# Variants of a minibinder against an anti-sigma factor antagonist

The target was an anti-sigma factor antagonist from Bacillaceae.

Target sequence: MNTKLFDVIHEEQSDRHVIYVKGELDLASAEQFRNIAEPLANDKTKTLVIYLKDLTYIDSTGIGIFVSLLKRRQQLQAPVLIENIPPKIQRLFDLTGVSRFFAAERETTKQKGQKANDERV

Starting binder sequence: SPAERAAYGARRKGILGDALTHLVASLKYAAGHVSPRKGRKVRKLIRRIERIIRRINNTPILTIAQAQRLIRRFLRIFVKIKKILD

All structures and changes in binding described here were computed, not measured.

## 1. Position 86

Mutating the binder's aspartate 86 to alanine made predicted binding weaker. Asp86, the last residue of the chain, had formed a salt bridge with target Arg91, whereas alanine only grazed target Leu95. Losing the charge pair may have been the cost in this setting, and the starting design was kept.

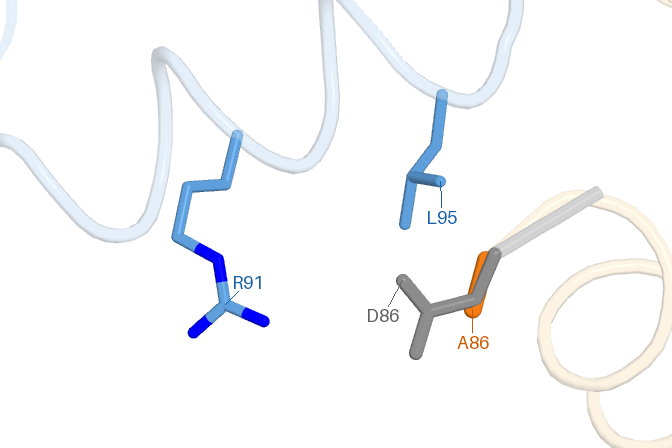
Aspartate 86 to alanine, with the old side chain gray, the new one orange, and target Arg91 and Leu95 blue. These views use one predicted model apiece and draw its polar contacts as dashes; the description keeps to bonds found in a majority of the models.

## 2. Positions 50 and 86

Glutamate 50 to lysine, together with aspartate 86 to alanine, was predicted to be harmful. Position 50, in helix 2, had no lasting target contact with either charge. The bridge to target Arg91 disappeared again, as did binder Leu23's contact with target Thr96 and binder Ser26's hydrogen bond to target Arg100.

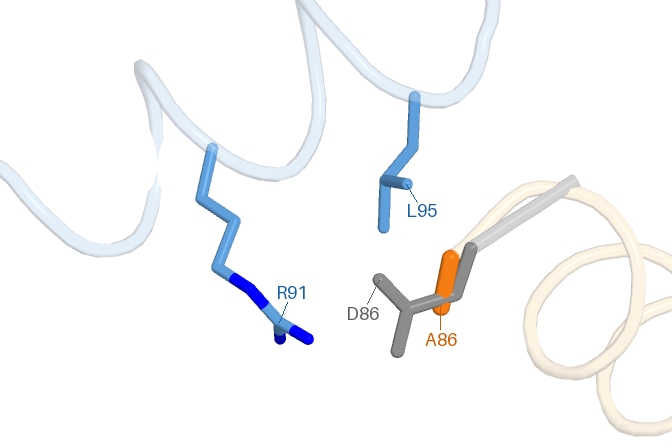
Aspartate 86 to alanine beside target Arg91 and Leu95.

## 3. Positions 23 and 74

Changing leucine 23 to tyrosine and phenylalanine 74 to leucine left predicted binding about the same. In helix 1, tyrosine lay against target Ser60, Ile63 and Thr96 as leucine had, suggesting room for a ring. In helix 3, position 74 lost touch with target Ser60, which binder Phe78 now reached. Neither mutation was kept.

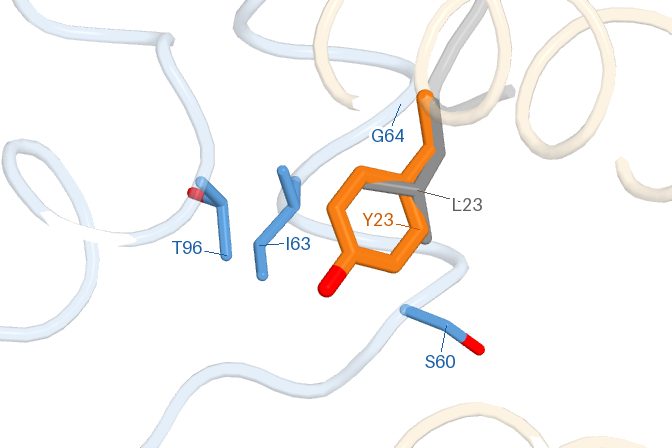
Leucine 23 to tyrosine among target Ser60, Ile63, Gly64 and Thr96.

## 4. Positions 12 and 71

With arginine 12 to leucine and isoleucine 71 to alanine, predicted binding was stronger. Both original residues had rested on target Leu27, from helices 1 and 3 respectively. Leu12 kept that contact, while Ala71 only brushed target Leu27 and Thr61. Binder Tyr8, Tyr29 and Ala30 gained contacts with target Glu31, Gly97 and Thr96 respectively, though some others were lost.

A nonpolar partner may have suited target Leu27, and less bulk may have let the helices settle, but neither mutation could be credited alone. This became the best design so far.

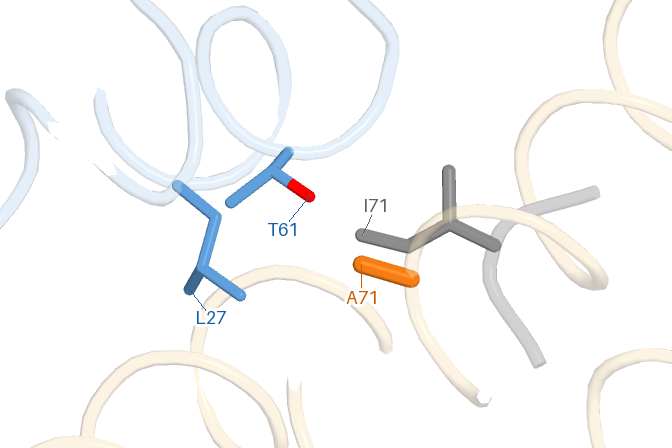
Isoleucine 71 to alanine near target Leu27 and Thr61.

## 5. Positions 11 and 22

Arginine 11 to histidine, paired with histidine 22 to glutamine, made predicted binding much weaker. In helix 1, His11 still touched target Glu31 but lacked arginine's salt bridge. Gln22 stayed against target Val67 and Ser68 and added a hydrogen bond to target Lys71. The lost bridge was a plausible cause, histidine being mostly uncharged, but the mutations were not tested separately.

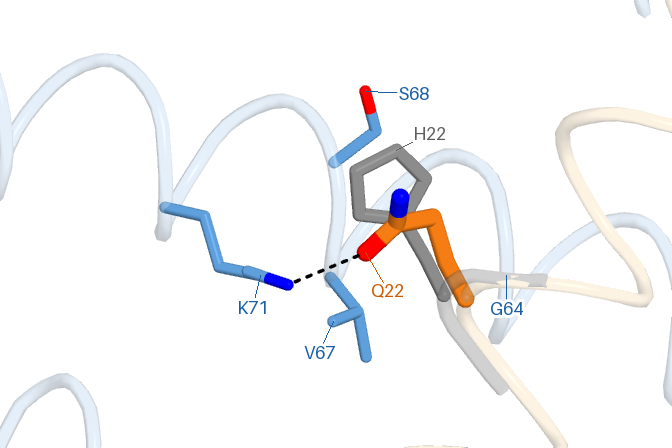
Histidine 22 to glutamine with target Gly64, Val67, Ser68 and Lys71.

## 6. Position 86

Aspartate 86 to alanine, now made in design 4, was predicted to be very harmful. In that design Asp86 lay against target Leu95, without its earlier salt bridge. The variant could not be placed reliably on the target, and the contacts did not explain so large a loss.

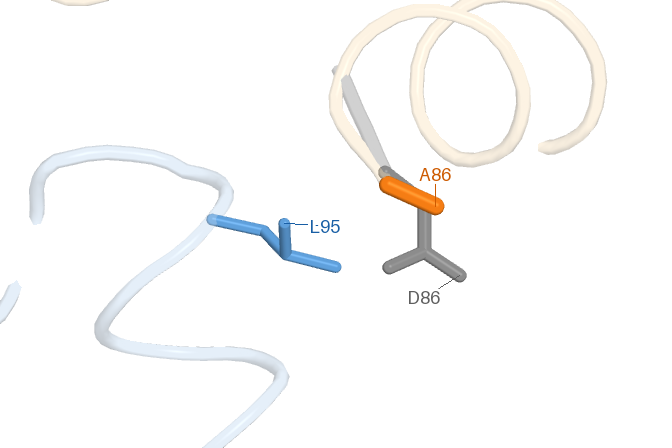
Aspartate 86 to alanine near target Leu95, with the variant laid onto the earlier design's pose.

## 7. Position 16

Predicted binding was weaker after mutating leucine 16 to tyrosine. Both side chains reached from helix 1 to target Leu27, but binder Tyr8 and Tyr29 lost their contacts with target Glu31 and Gly97. The larger ring may have nudged the helix out of register.

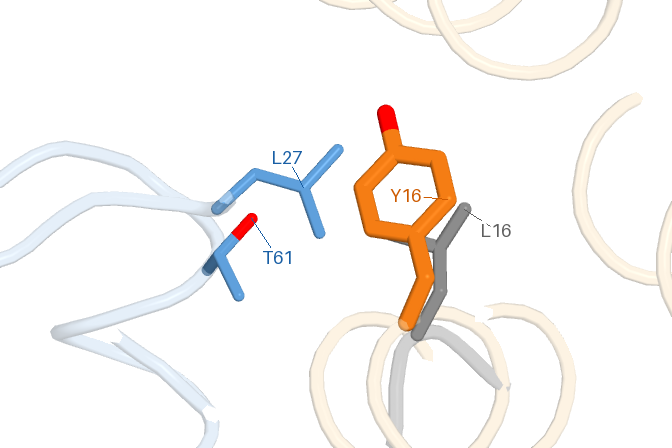
Leucine 16 to tyrosine beside target Leu27 and Thr61.

## 8. Position 15

The mutation of isoleucine 15 to aspartate left predicted binding far weaker. Ile15, in helix 1, had nestled against target Glu31 and Arg34, and the variant yielded no dependable model of the complex. Aspartate probably removed useful nonpolar surface while bringing a negative charge close to the target's glutamate.

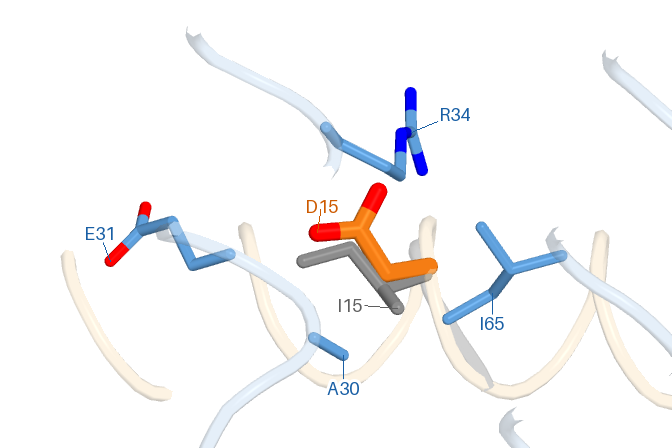
Isoleucine 15 to aspartate, overlaid on the earlier pose, with target Ala30, Glu31, Arg34 and Ile65.

## 9. Position 25

Alanine 25 to glutamate was predicted to be harmless, with no clear gain. This helix 1 position went from having no consistent partner to forming a salt bridge with target Lys71. At an interface's edge, competition from water can offset such a pairing, which may have applied here. Design 4 remained the best design so far.

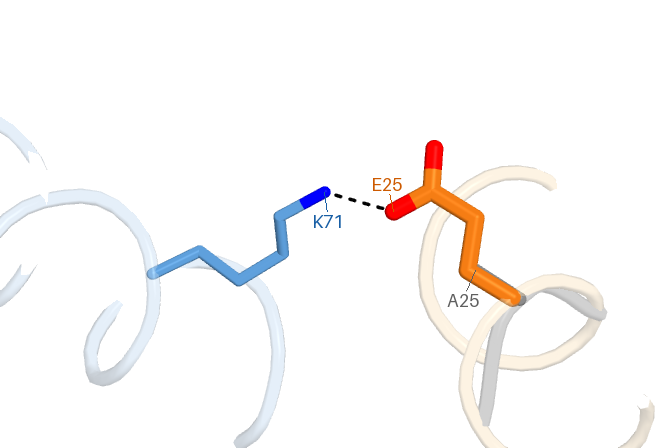
Alanine 25 to glutamate next to target Lys71.

## 10. Position 26

Changing serine 26 to tyrosine weakened predicted binding greatly. From helix 1, serine had hydrogen-bonded to target Arg100 and the backbone of target Thr96. The variant's placement was uncertain, but the ring was probably too large for the site and held its hydroxyl too far out to replace those bonds.

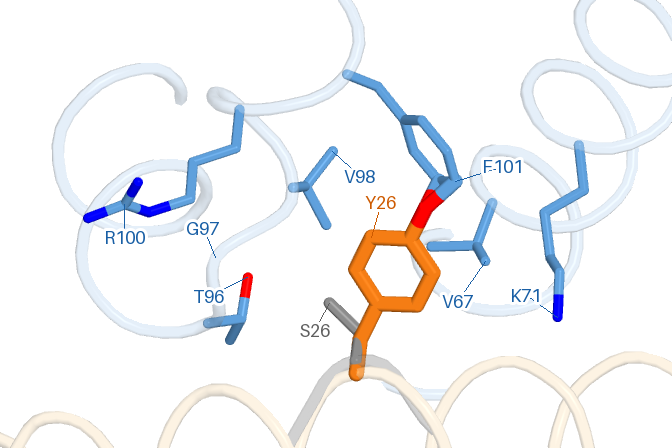
Serine 26 to tyrosine amid target Val67, Thr96, Gly97, Val98 and Arg100.

## 11. Positions 22 and 23

Together, histidine 22 to glutamine and leucine 23 to glutamine were predicted to be severely harmful. His22 had covered target Val67 and Ser68, and Leu23 target Ser60 and Ile63. No trustworthy arrangement emerged for the variant. A polar amide may have suited target Ile63 poorly, but both designs containing Gln22 fared badly, so either mutation could have been responsible.

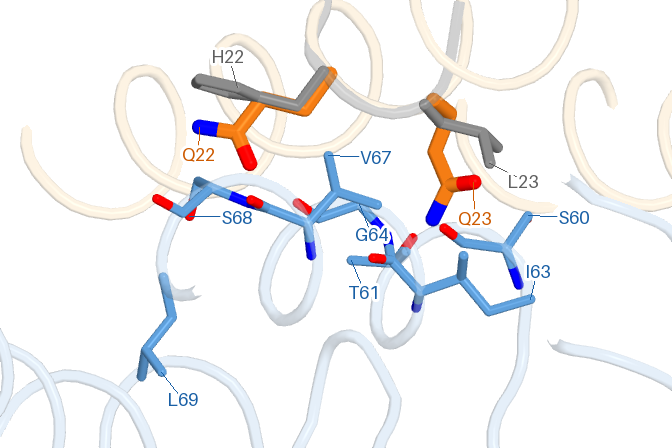
Histidine 22 and leucine 23 to glutamine, overlaid on the earlier pose, near target Ser60, Ile63, Val67 and Ser68.

## 12. Position 78

With phenylalanine 78 to asparagine, predicted binding was much weaker. The ring had extended from helix 3 across target Ser60, Ile63, Leu92 and Thr96, and without it the binder could not be positioned with confidence. A short, polar side chain presumably left this largely nonpolar patch unfilled.

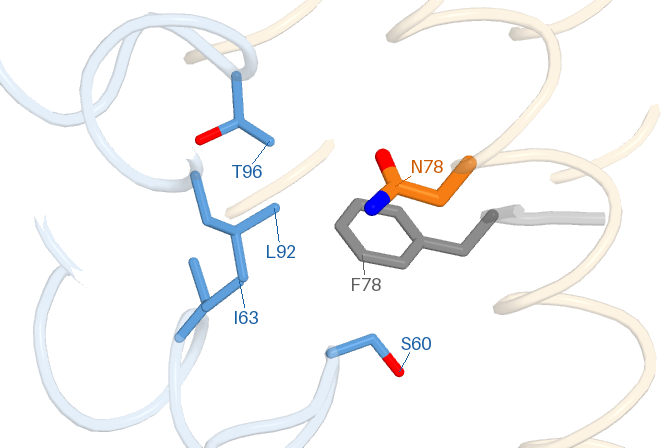
Phenylalanine 78 to asparagine among target Ser60, Ile63, Leu92 and Thr96.

## 13. Positions 82 and 86

Lysine 82 to valine, combined with aspartate 86 to alanine, was predicted to be helpful. The partners were unchanged: position 82, in helix 3, met target Leu92, and position 86 met target Leu95. Only Val82 distinguished this design from design 6, so valine made the difference when Ala86 was present, perhaps because it matched the target's leucine better than a charged lysine did. Both mutations were carried into the new best design so far.

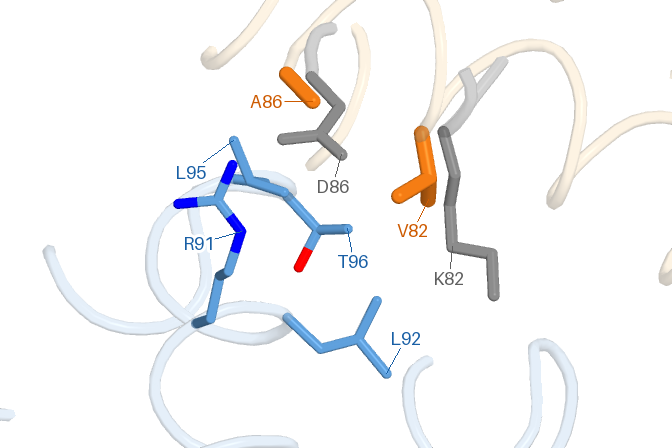
Lysine 82 to valine and aspartate 86 to alanine, with target Arg91, Leu92, Leu95 and Thr96.

## 14. Position 74

Mutating phenylalanine 74 to alanine gave stronger predicted binding. Neither side chain did more than skim target Ser60. Elsewhere, binder Asp18 gained a hydrogen bond to target Ser68, while binder Phe78 and Ala86 drew away from target Ile63 and Leu95 respectively. Removing a little-used ring may have let the binder reseat itself, although the local contacts offered no explanation. This became the best design so far.

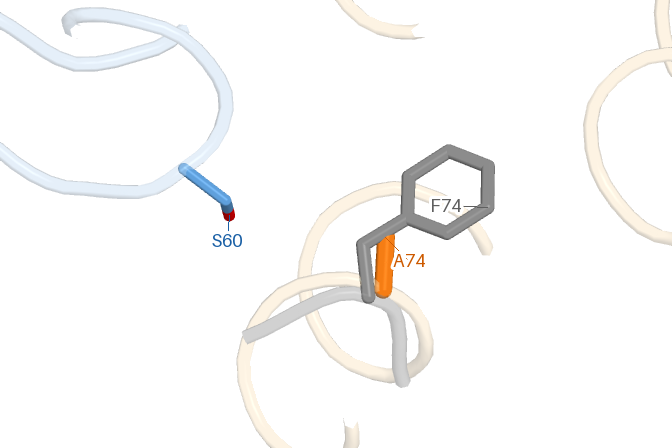
Phenylalanine 74 to alanine near target Ser60.

## 15. Position 71

Alanine 71 to leucine was predicted to be harmful. Ala71 by now sat against target Leu27, and leucine did the same. Binder Ala86 regained target Leu95, but binder Asp18 lost its hydrogen bond to target Ser68. The added bulk may have partly undone the shift in design 14, and alanine was retained.

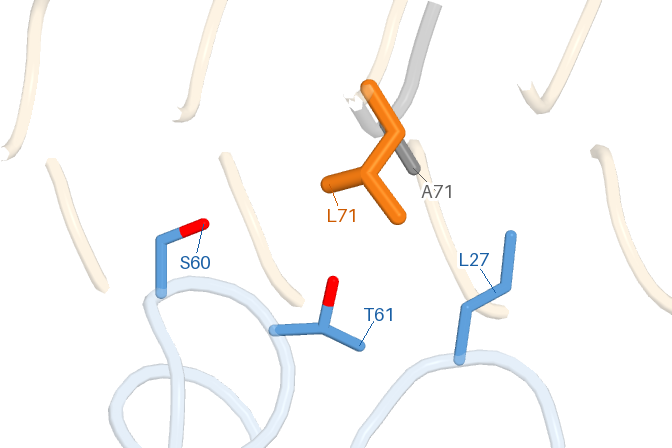
Alanine 71 to leucine beside target Leu27, Ser60 and Thr61.

## 16. Positions 11 and 29

After mutating arginine 11 to glutamate and tyrosine 29 to alanine, predicted binding was far weaker. Arg11 had formed a salt bridge with target Glu31, and Tyr29, further along helix 1, had leaned on target Gly97 and Arg100. The variant had no reliable bound structure. Repulsion between like charges and loss of the ring could each have contributed.

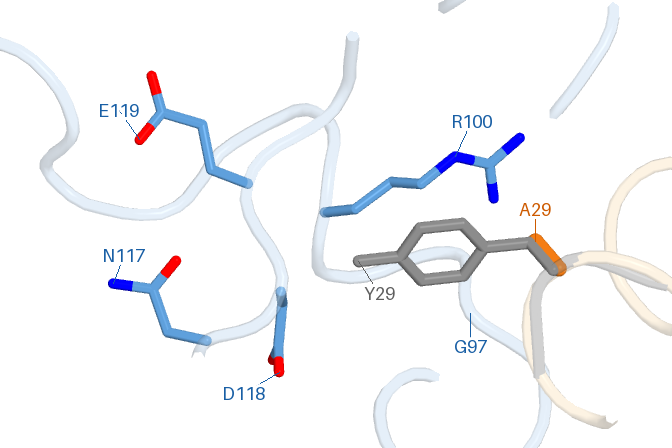
Tyrosine 29 to alanine, overlaid on the earlier pose, near target Gly97 and Arg100.

## The best design and what the target favored

Design 14 was the best overall, with predicted binding far stronger than at the start. It carried arginine 12 to leucine, isoleucine 71 to alanine, phenylalanine 74 to alanine, lysine 82 to valine and aspartate 86 to alanine.

Final binder sequence: SPAERAAYGARLKGILGDALTHLVASLKYAAGHVSPRKGRKVRKLIRRIERIIRRINNTPILTIAQAQRLARRALRIFVKIVKILA

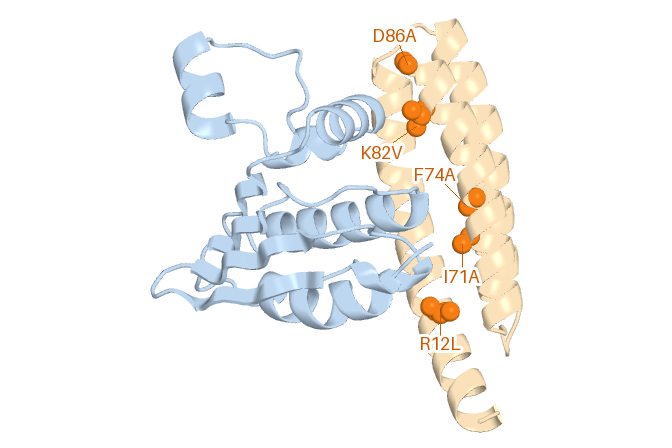
The final complex, with the target pale blue, the binder pale orange and side chains that differ from the start as orange spheres.

Helix 1 carried most of the interface. The predictions favored aliphatic side chains at binder positions 12 and 16 against target Leu27, and at 15 against target Glu31 and Arg34. They also favored a small hydrogen-bonding residue at 26, facing target Thr96 and Arg100. Paired mutations suggested, less firmly, keeping the binder's positive Arg11 opposite target Glu31, along with histidine at 22, leucine or tyrosine at 23, and tyrosine at 29.

On helix 3, the predictions favored a large nonpolar ring at 78, small residues at 71 and 74, and valine at 82 against target Leu92. Alanine at the terminal position 86 was favored only alongside that valine.

The changes to avoid, by these predictions, were a negative charge at 15, a short polar residue at 78, and extra bulk at 16, 26 or 71. An added salt bridge from position 25 brought no clear predicted benefit.